Q: What surface of the target does this 73-residue minibinder cover? The target is a BON domain-containing protein from Actinoplanes sp. NBC_00393, possibly just one domain of it.

Target sequence: MDDYSDGEDDWEEFDDCSRSLSTDDMIAEVFAASLHGDPHIVGARMRVQVQNRVVILLGSVASVQAHGAMRQRAWDIPGVVDVCNRLSVTPPGDSQTSGPAQ

Starting binder sequence: SVMEEAQKIIKEIEKVIKKAKKKGEGDLVNILEALAKILEDIAKSGDDSEEALKLVLKLAKIFYKLYDEFKNN

Predicted complex (target, then binder):
Amino acid sequence: MDDYSDGEDDWEEFDDCSRSLSTDDMIAEVFAASLHGDPHIVGARMRVQVQNRVVILLGSVASVQAHGAMRQRAWDIPGVVDVCNRLSVTPPGDSQTSGPAQ
Amino acid sequence: SVMEEAQKIIKEIEKVIKKAKKKGEGDLVNILEALAKILEDIAKSGDDSEEALKLVLKLAKIFYKLYDEFKNN
Repeated sequence: MDDYSDGEDDWEEFDDCSRSLSTDDMIAEVFAASLHGDPHIVGARMRVQVQNRVVILLGSVASVQAHGAMRQRAWDIPGVVDVCNRLSVTPPGDSQTSGPAQ
Repeated sequence: SVMEEAQKIIKEIEKVIKKAKKKGEGDLVNILEALAKILEDIAKSGDDSEEALKLVLKLAKIFYKLYDEFKNN
């Protein structure tokens, strides 16, 4: 007759998780806050998600420089283990402005 | 003012950084230093907008959650 001792292991203990600030939530909030005053977000349409300490950047930025800057900001946040930079670069669609005299 | 509020929070963060270093909480020290740096950047910017104030208060909220968890450990 099987002893069902592993029946106690079937029991999930989600209830012991007090909802302290999760690391992923903290990383996301710190990333968003770090963007204050950053000129690279001008013209950007960006969303951040963080899962398992991986920062996922979605949407678009206005320059290659901004693309690299967002990646670097994500890597600089303590606790980040990887960055999935899915940002596209959409230069200002204003090539018709082509500089101040035009 | 936004600068005054940011500087107040920075000072509290530095106190907790000292305590966290003594307990060997390196991960906490790193994130607290990151929060302090962002608040310093806001304070230096001179941005006194409502948006800047909301950001300072959001960062303060993150800090107080971290501090509460630290105290309860």

A: It covers a helical face formed by the target's M26, E29, A33 and S34, along with its loop residues S20, L21, H36 and P78. The binder meets this surface with its second and third helices and the loop between them. All structures and outcomes here are computed, not measured.

Q: What happens with K65->Q, on the binder's third helix?

A: The modelled interface improves. Lysine only grazes the target's L21, whereas glutamine rests against S20 and L21 and hydrogen-bonds to the L21 backbone. A neutral amide plausibly suits this loop's exposed backbone. This candidate becomes the running best.

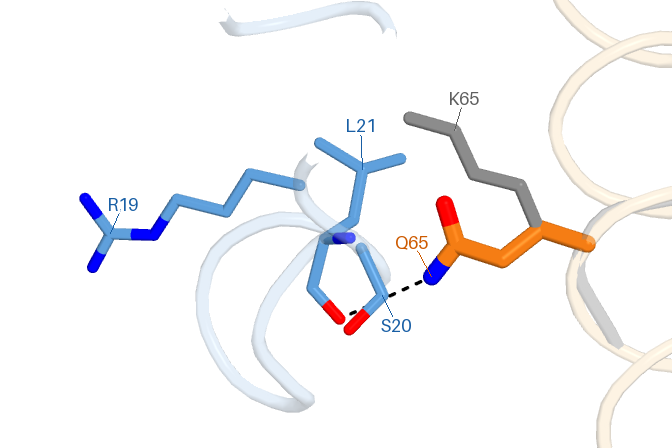
K65->Q near the target's R19, S20 and L21, with the old binder laid onto the new pose, the old side chain gray, the new one orange and target residues blue. Each close-up shows one of several predicted models, with close polar atoms joined by dashes; the text counts only contacts that most of the models share.

Q: How do L55->E, K58->R and Q65->T fare together on that helix?

A: They are predicted to impair binding severely. In the running best, L55 lies against the target's A33 and H36, K58 forms a salt bridge with its E29, and Q65 bonds to its loop. The candidate has no reliable placement, so its new contacts are unknown and no single replacement can be blamed.

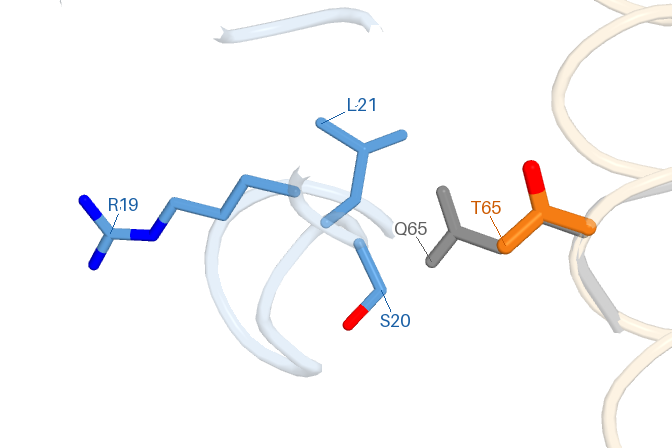
Q65->T near the target's R19, S20 and L21, overlaid on the earlier pose.

Q: What about A34->V on the second helix, with L55->T and L59->K on the third?

A: That candidate ranks far worse. The binder's A34 normally touches the target's P78, while L55 and L59 cover the target's A33. Added bulk at the first position or polarity at the others could disrupt this nonpolar fit, but the pose is too uncertain to say.

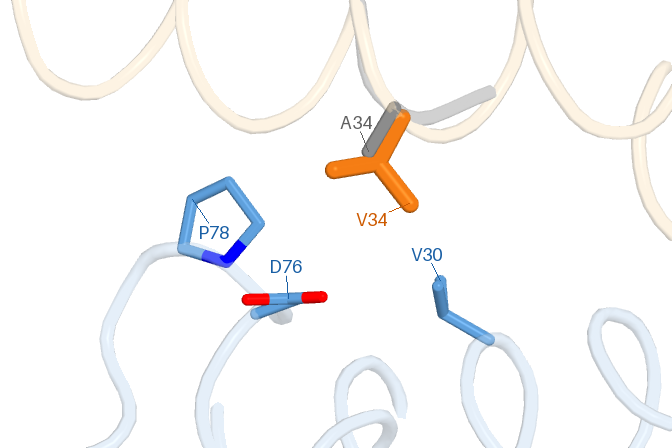
A34->V near the target's V30, D76 and P78, overlaid on the earlier pose.

Q: And I42->T on the second helix, with K58->R and L66->F on the third?

A: The modelled interface deteriorates sharply, leaving no dependable pose. The original residues meet the target's H36, E29 and M26, respectively. Arginine keeps the positive charge, but all three side chains change shape, and their effects cannot be separated.

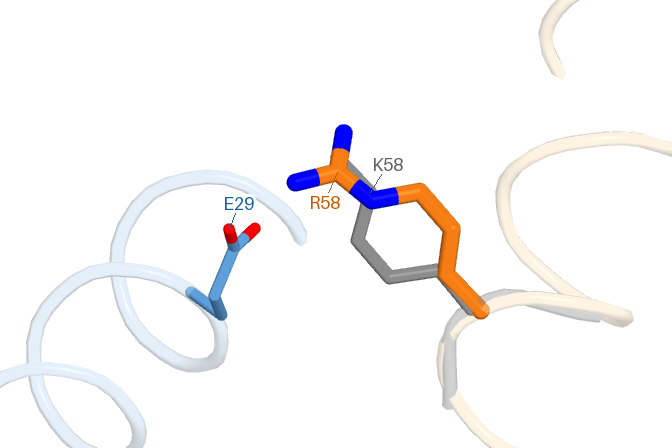
K58->R near the target's E29, overlaid on the earlier pose.

Q: What does K61->R do alone, on the third helix?

A: It is predicted to be tolerated, ranking about the same. Neither lysine nor arginine keeps a consistent contact with the target here, and the charge is conserved. The running best stays as it is.

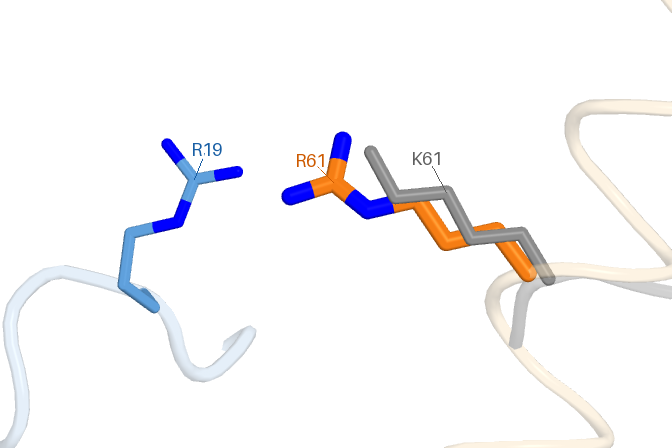
K61->R near the target's R19.

Q: Suppose the second helix takes A34->M and I38->M, and the loop after it takes D47->V?

A: The combination is predicted to be very damaging. Beforehand, the binder's A34 meets the target's P78, I38 sits against its A33 and S34, and D47 hydrogen-bonds to its H36. Valine's side chain cannot make that bond, and the methionines may fit poorly, though no trustworthy complex emerges to show it.

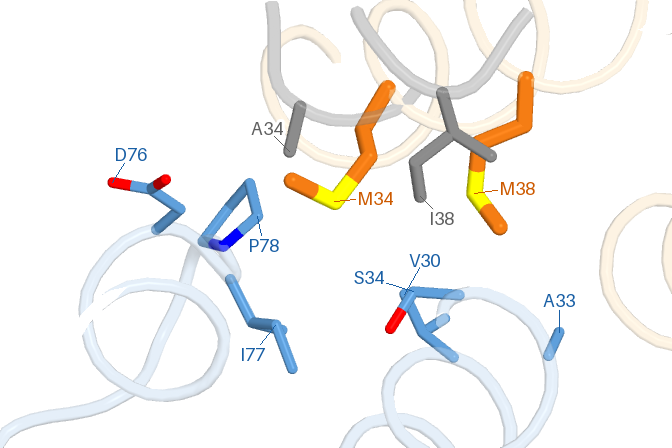
I38->M and A34->M near the target's V30, A33, S34 and P78.

Q: How does I38->V do alongside L55->K and I62->L on the third helix?

A: It is far inferior by the score, with the binder's position unresolved. I38 and L55 ordinarily flank the target's A33, and I62 lies against its M26 and E29. Even modest changes of shape may matter here, but the charge introduced at binder position 55 could equally explain the loss.

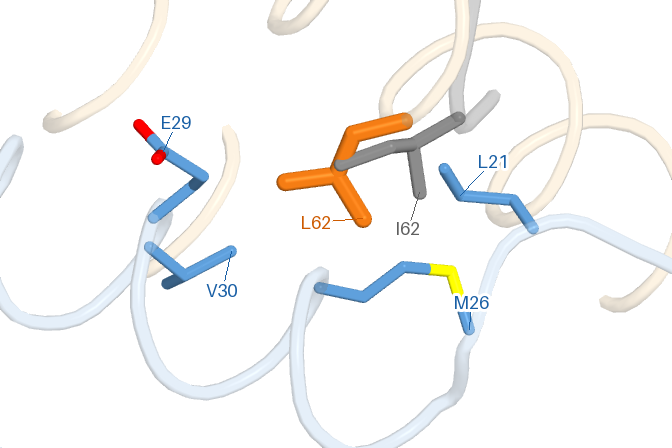
I62->L near the target's L21, M26, E29 and V30.

Q: What comes of I31->T and S45->R on the second helix, with Q65->M?

A: The candidate ranks much worse and finds no convincing pose. I31 had nonpolar contacts with the target's M26 and P78, while S45 just brushed its H36. Methionine also lacks the amide with which Q65 bonds to the target's L21. Any of these changes could contribute.

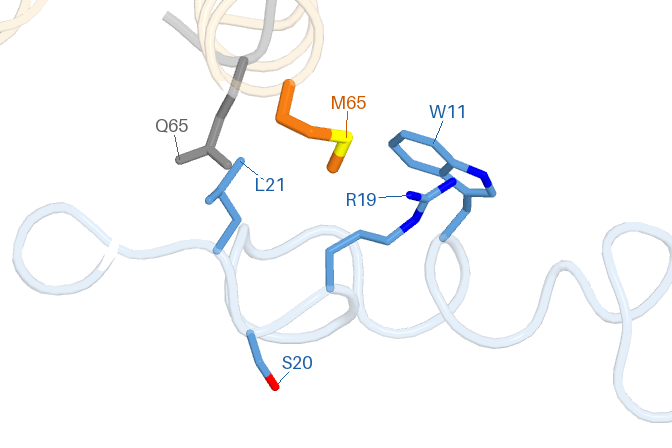
Q65->M near the target's W11, R19, S20 and L21.

Q: What if I38->M is the only replacement?

A: It is predicted to impair binding greatly. Isoleucine fits against the target's A33 and S34, whereas methionine gives no reliable pose. Both are hydrophobic, so this spot probably depends on isoleucine's compact, branched shape. This replacement could by itself account for the earlier loss in the candidate that contains it.

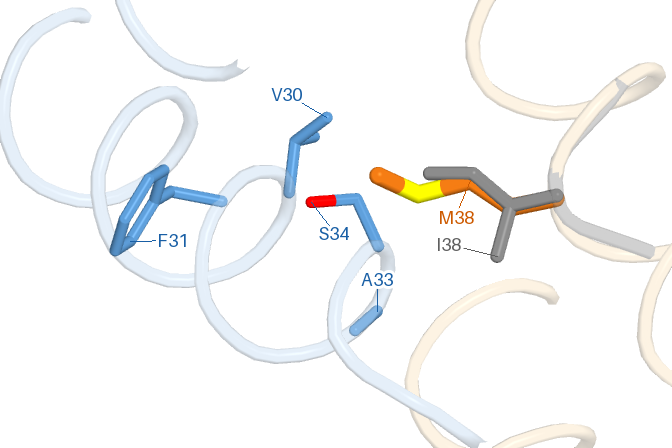
I38->M near the target's V30, F31, A33 and S34, overlaid on the earlier pose.

Q: And D47->T alone, in the binder's loop?

A: The modelled interface deteriorates badly. Aspartate touches and hydrogen-bonds to the target's H36, but with threonine the complex is uncertain. A hydroxyl on a branched, neutral side chain is apparently a poor substitute for the carboxylate.

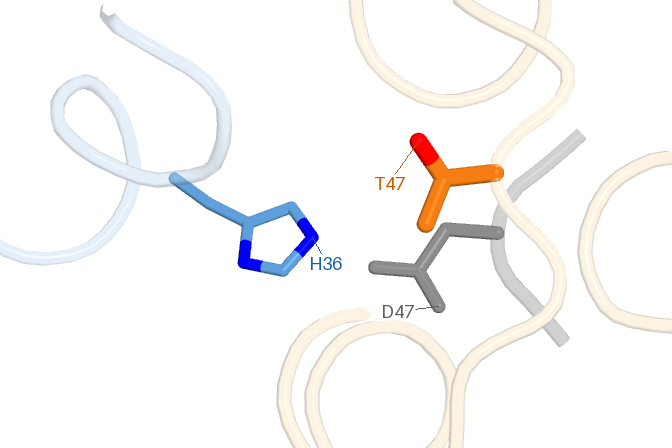
D47->T near the target's H36.

Q: What is the result of K58->Y?

A: It is predicted to be highly damaging. Lysine lies along the target's E29 and pairs with its negative charge. Tyrosine cannot form that salt bridge, a likely reason why the binder no longer settles into a clear position.

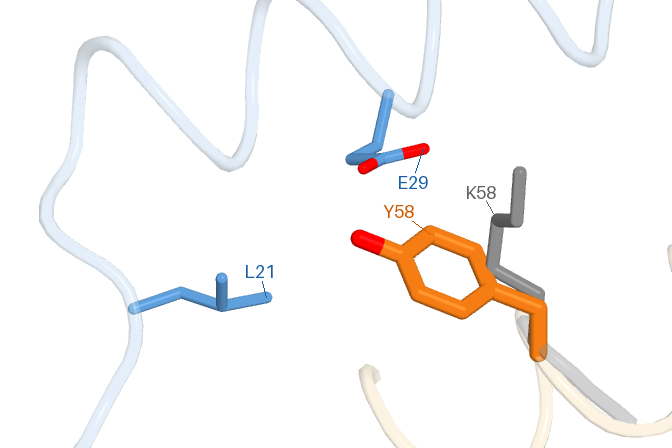
K58->Y near the target's L21 and E29, overlaid on the earlier pose.

Q: How does D47->E compare with the running best?

A: It ranks far worse. Glutamate keeps the charge but adds a carbon, and no dependable pose retains the bond to the target's H36. Charge alone seems insufficient, perhaps because the carboxylate must sit at a particular distance from the binder's loop.

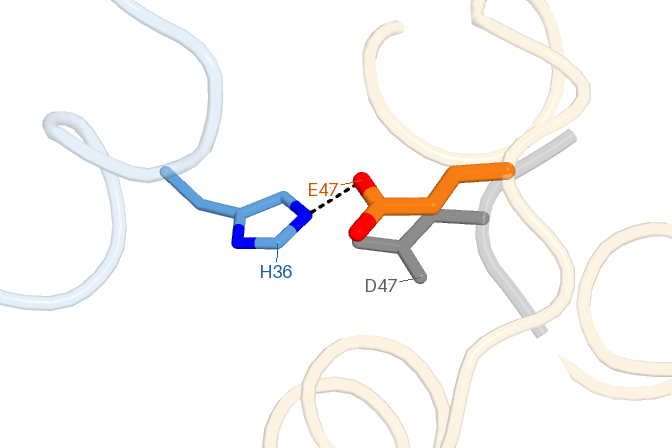
D47->E near the target's H36.

Q: And D47->N?

A: That too is greatly inferior by the score, with an uncertain pose. Asparagine is about the size of aspartate but neutral. Together, the replacements here suggest that both aspartate's length and its carboxylate matter, whether for meeting the target's H36 or for shaping the binder's loop.

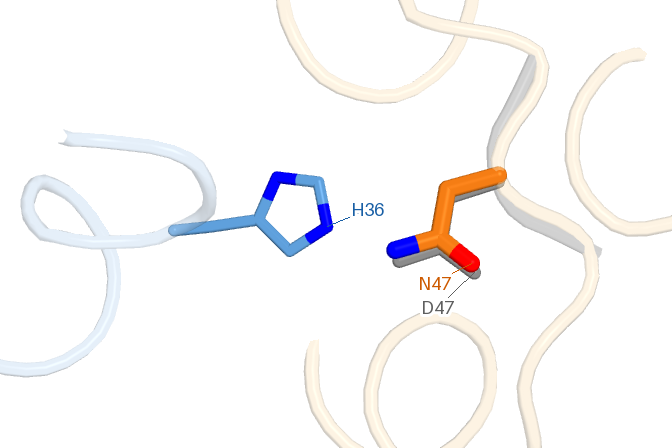
D47->N near the target's H36, overlaid on the earlier pose.

Q: What about L35->S on the second helix, with L59->F and E69->L on the third?

A: This set is predicted to impair binding heavily. In the running best, L35 and E69 only skim the target's V30 and S20, respectively, while L59 rests on its A33. Serine might weaken the binder's core, or phenylalanine might crowd the interface, but without a credible pose neither idea can be checked.

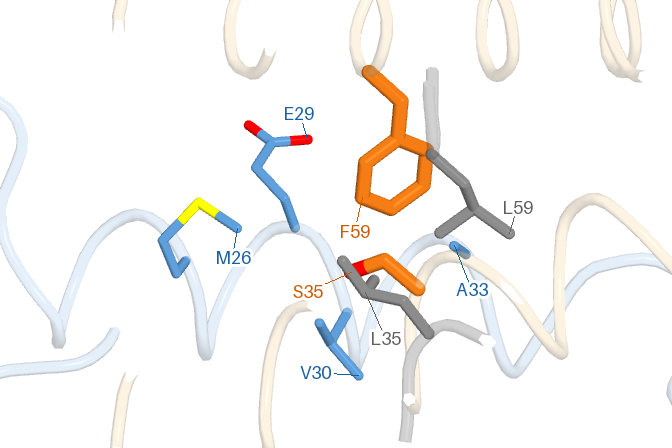
L59->F and L35->S near the target's M26, E29, V30 and A33.

Q: What does K58->A do?

A: The candidate ranks much worse and cannot be placed reliably. Alanine has neither the reach nor the charge to pair with the target's E29. Since a small replacement and a bulky one both fare poorly, the lost salt bridge is a better common explanation than crowding.

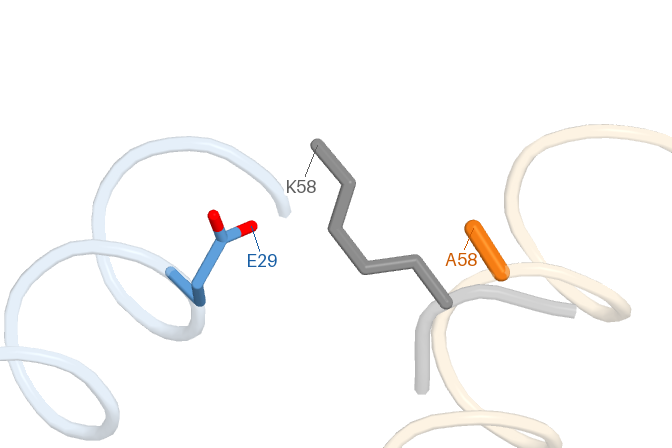
K58->A near the target's E29.

Q: How does E5->K, on the first helix, fare with L35->I and K61->R?

A: The modelled interface improves greatly, and this candidate becomes the running best. The contacts do not explain why. Binder positions 5 and 61 have no consistent target contact before or after, isoleucine grazes the target's V30 just as leucine does, and K58 even loses some close contact with the target's E29. K61->R alone makes little difference, so the gain presumably involves the other replacements or the combination.

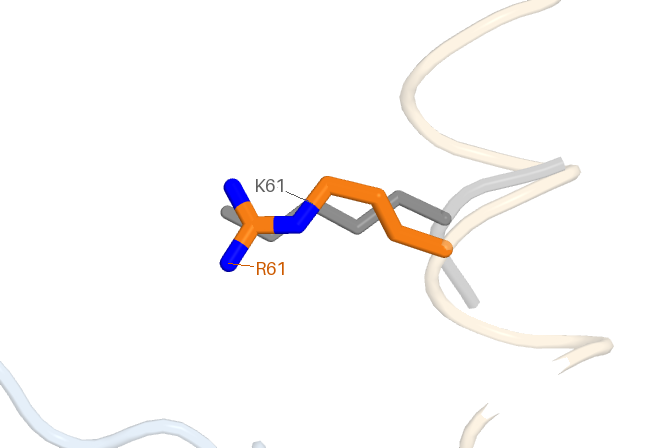
K61->R, with no target residue close enough to be drawn.

Q: With those carried forward, what happens with L55->Q?

A: It is predicted to be severely damaging. Leucine covers the target's A33 and H36, while glutamine leaves the pose in doubt. This patch probably needs a nonpolar partner, which also fits the poor results of the combinations carrying glutamate, threonine or lysine here.

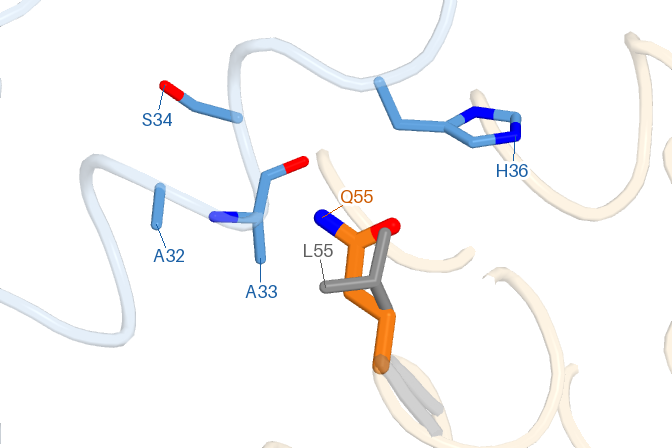
L55->Q near the target's A32, A33, S34 and H36, overlaid on the earlier pose.

Q: What about I31->M, on the second helix?

A: It is predicted to be advantageous, and it joins the running best. Both isoleucine and methionine lie against the target's P78, so no new partner explains the gain. The flexible methionine may simply settle more comfortably against the proline ring.

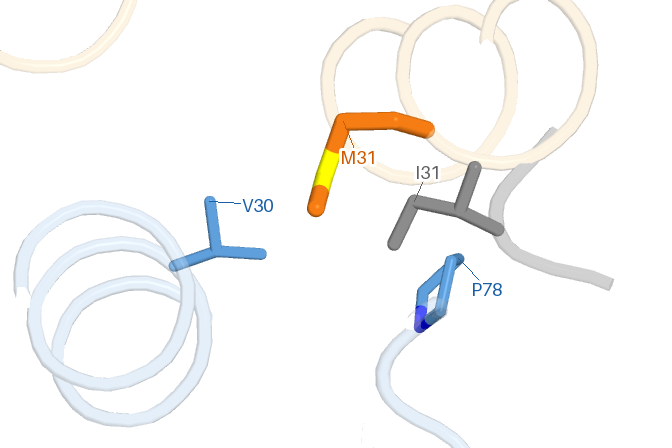
I31->M near the target's V30 and P78.

Q: And I42->T on its own?

A: It ranks worse, so isoleucine stays. Isoleucine sits firmly against the target's H36, whereas the smaller, more polar threonine only brushes it. The loss probably reflects reduced nonpolar cover for the histidine ring.

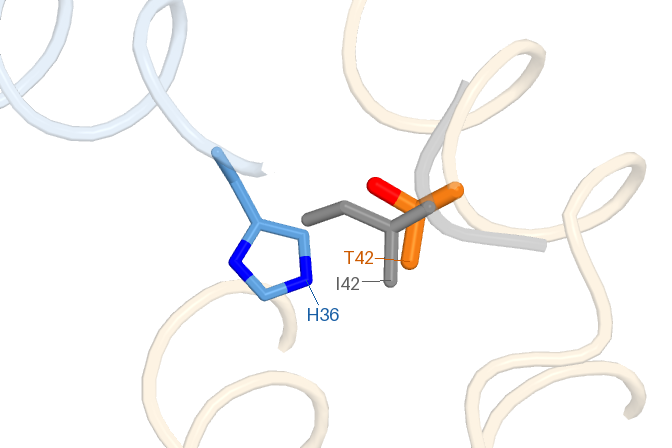
I42->T near the target's H36.

Q: Which design is best overall?

A: It is the one carrying E5->K, I31->M, L35->I, K61->R and K65->Q. It ranks far better than the start, and its interface is predicted with confidence. In this model, the binder's K58 both lies along and pairs with the target's E29, and R61 touches the target's C17, although that contact is not consistent across the candidates carrying arginine.

Final binder sequence: SVMEKAQKIIKEIEKVIKKAKKKGEGDLVNMLEAIAKILEDIAKSGDDSEEALKLVLKLARIFYQLYDEFKNN

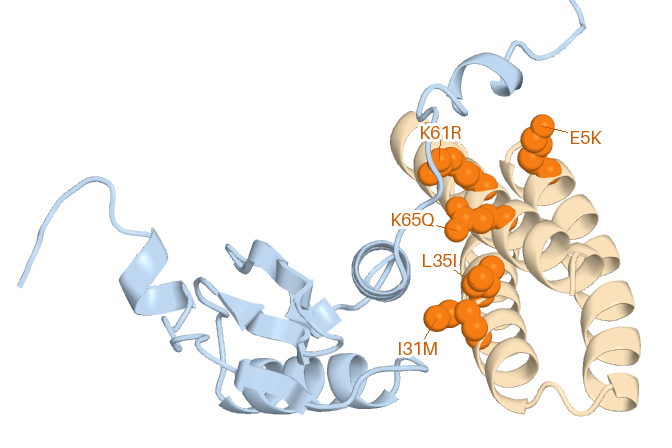
The whole final complex, with the target pale blue, the binder pale orange and side chains that differ from the start as orange spheres.

Q: What does this target want from a binder?

A: The predictions favor a closely fitted nonpolar center. That means isoleucine at binder position 38 against the target's V30, A33 and S34, leucine at 55 against its A33 and H36, and isoleucine at 42 beside the same histidine. Methionine is preferred to isoleucine at 31, facing the target's P78. The binder's N30, A34, L59, I62 and L66 complete the surface, though none is tested alone.

Around that center, the predictions favor specific polar partners: aspartate at binder position 47 for the target's H36, lysine at 58 for its E29, and glutamine at 65 for its L21 backbone. Binder K5 and I35, introduced together with R61, are worth keeping, although their separate roles are unknown. The changes to avoid are methionine at 38, polar side chains at 42 or 55, loss of the positive charge at 58, and even close substitutes for aspartate at 47.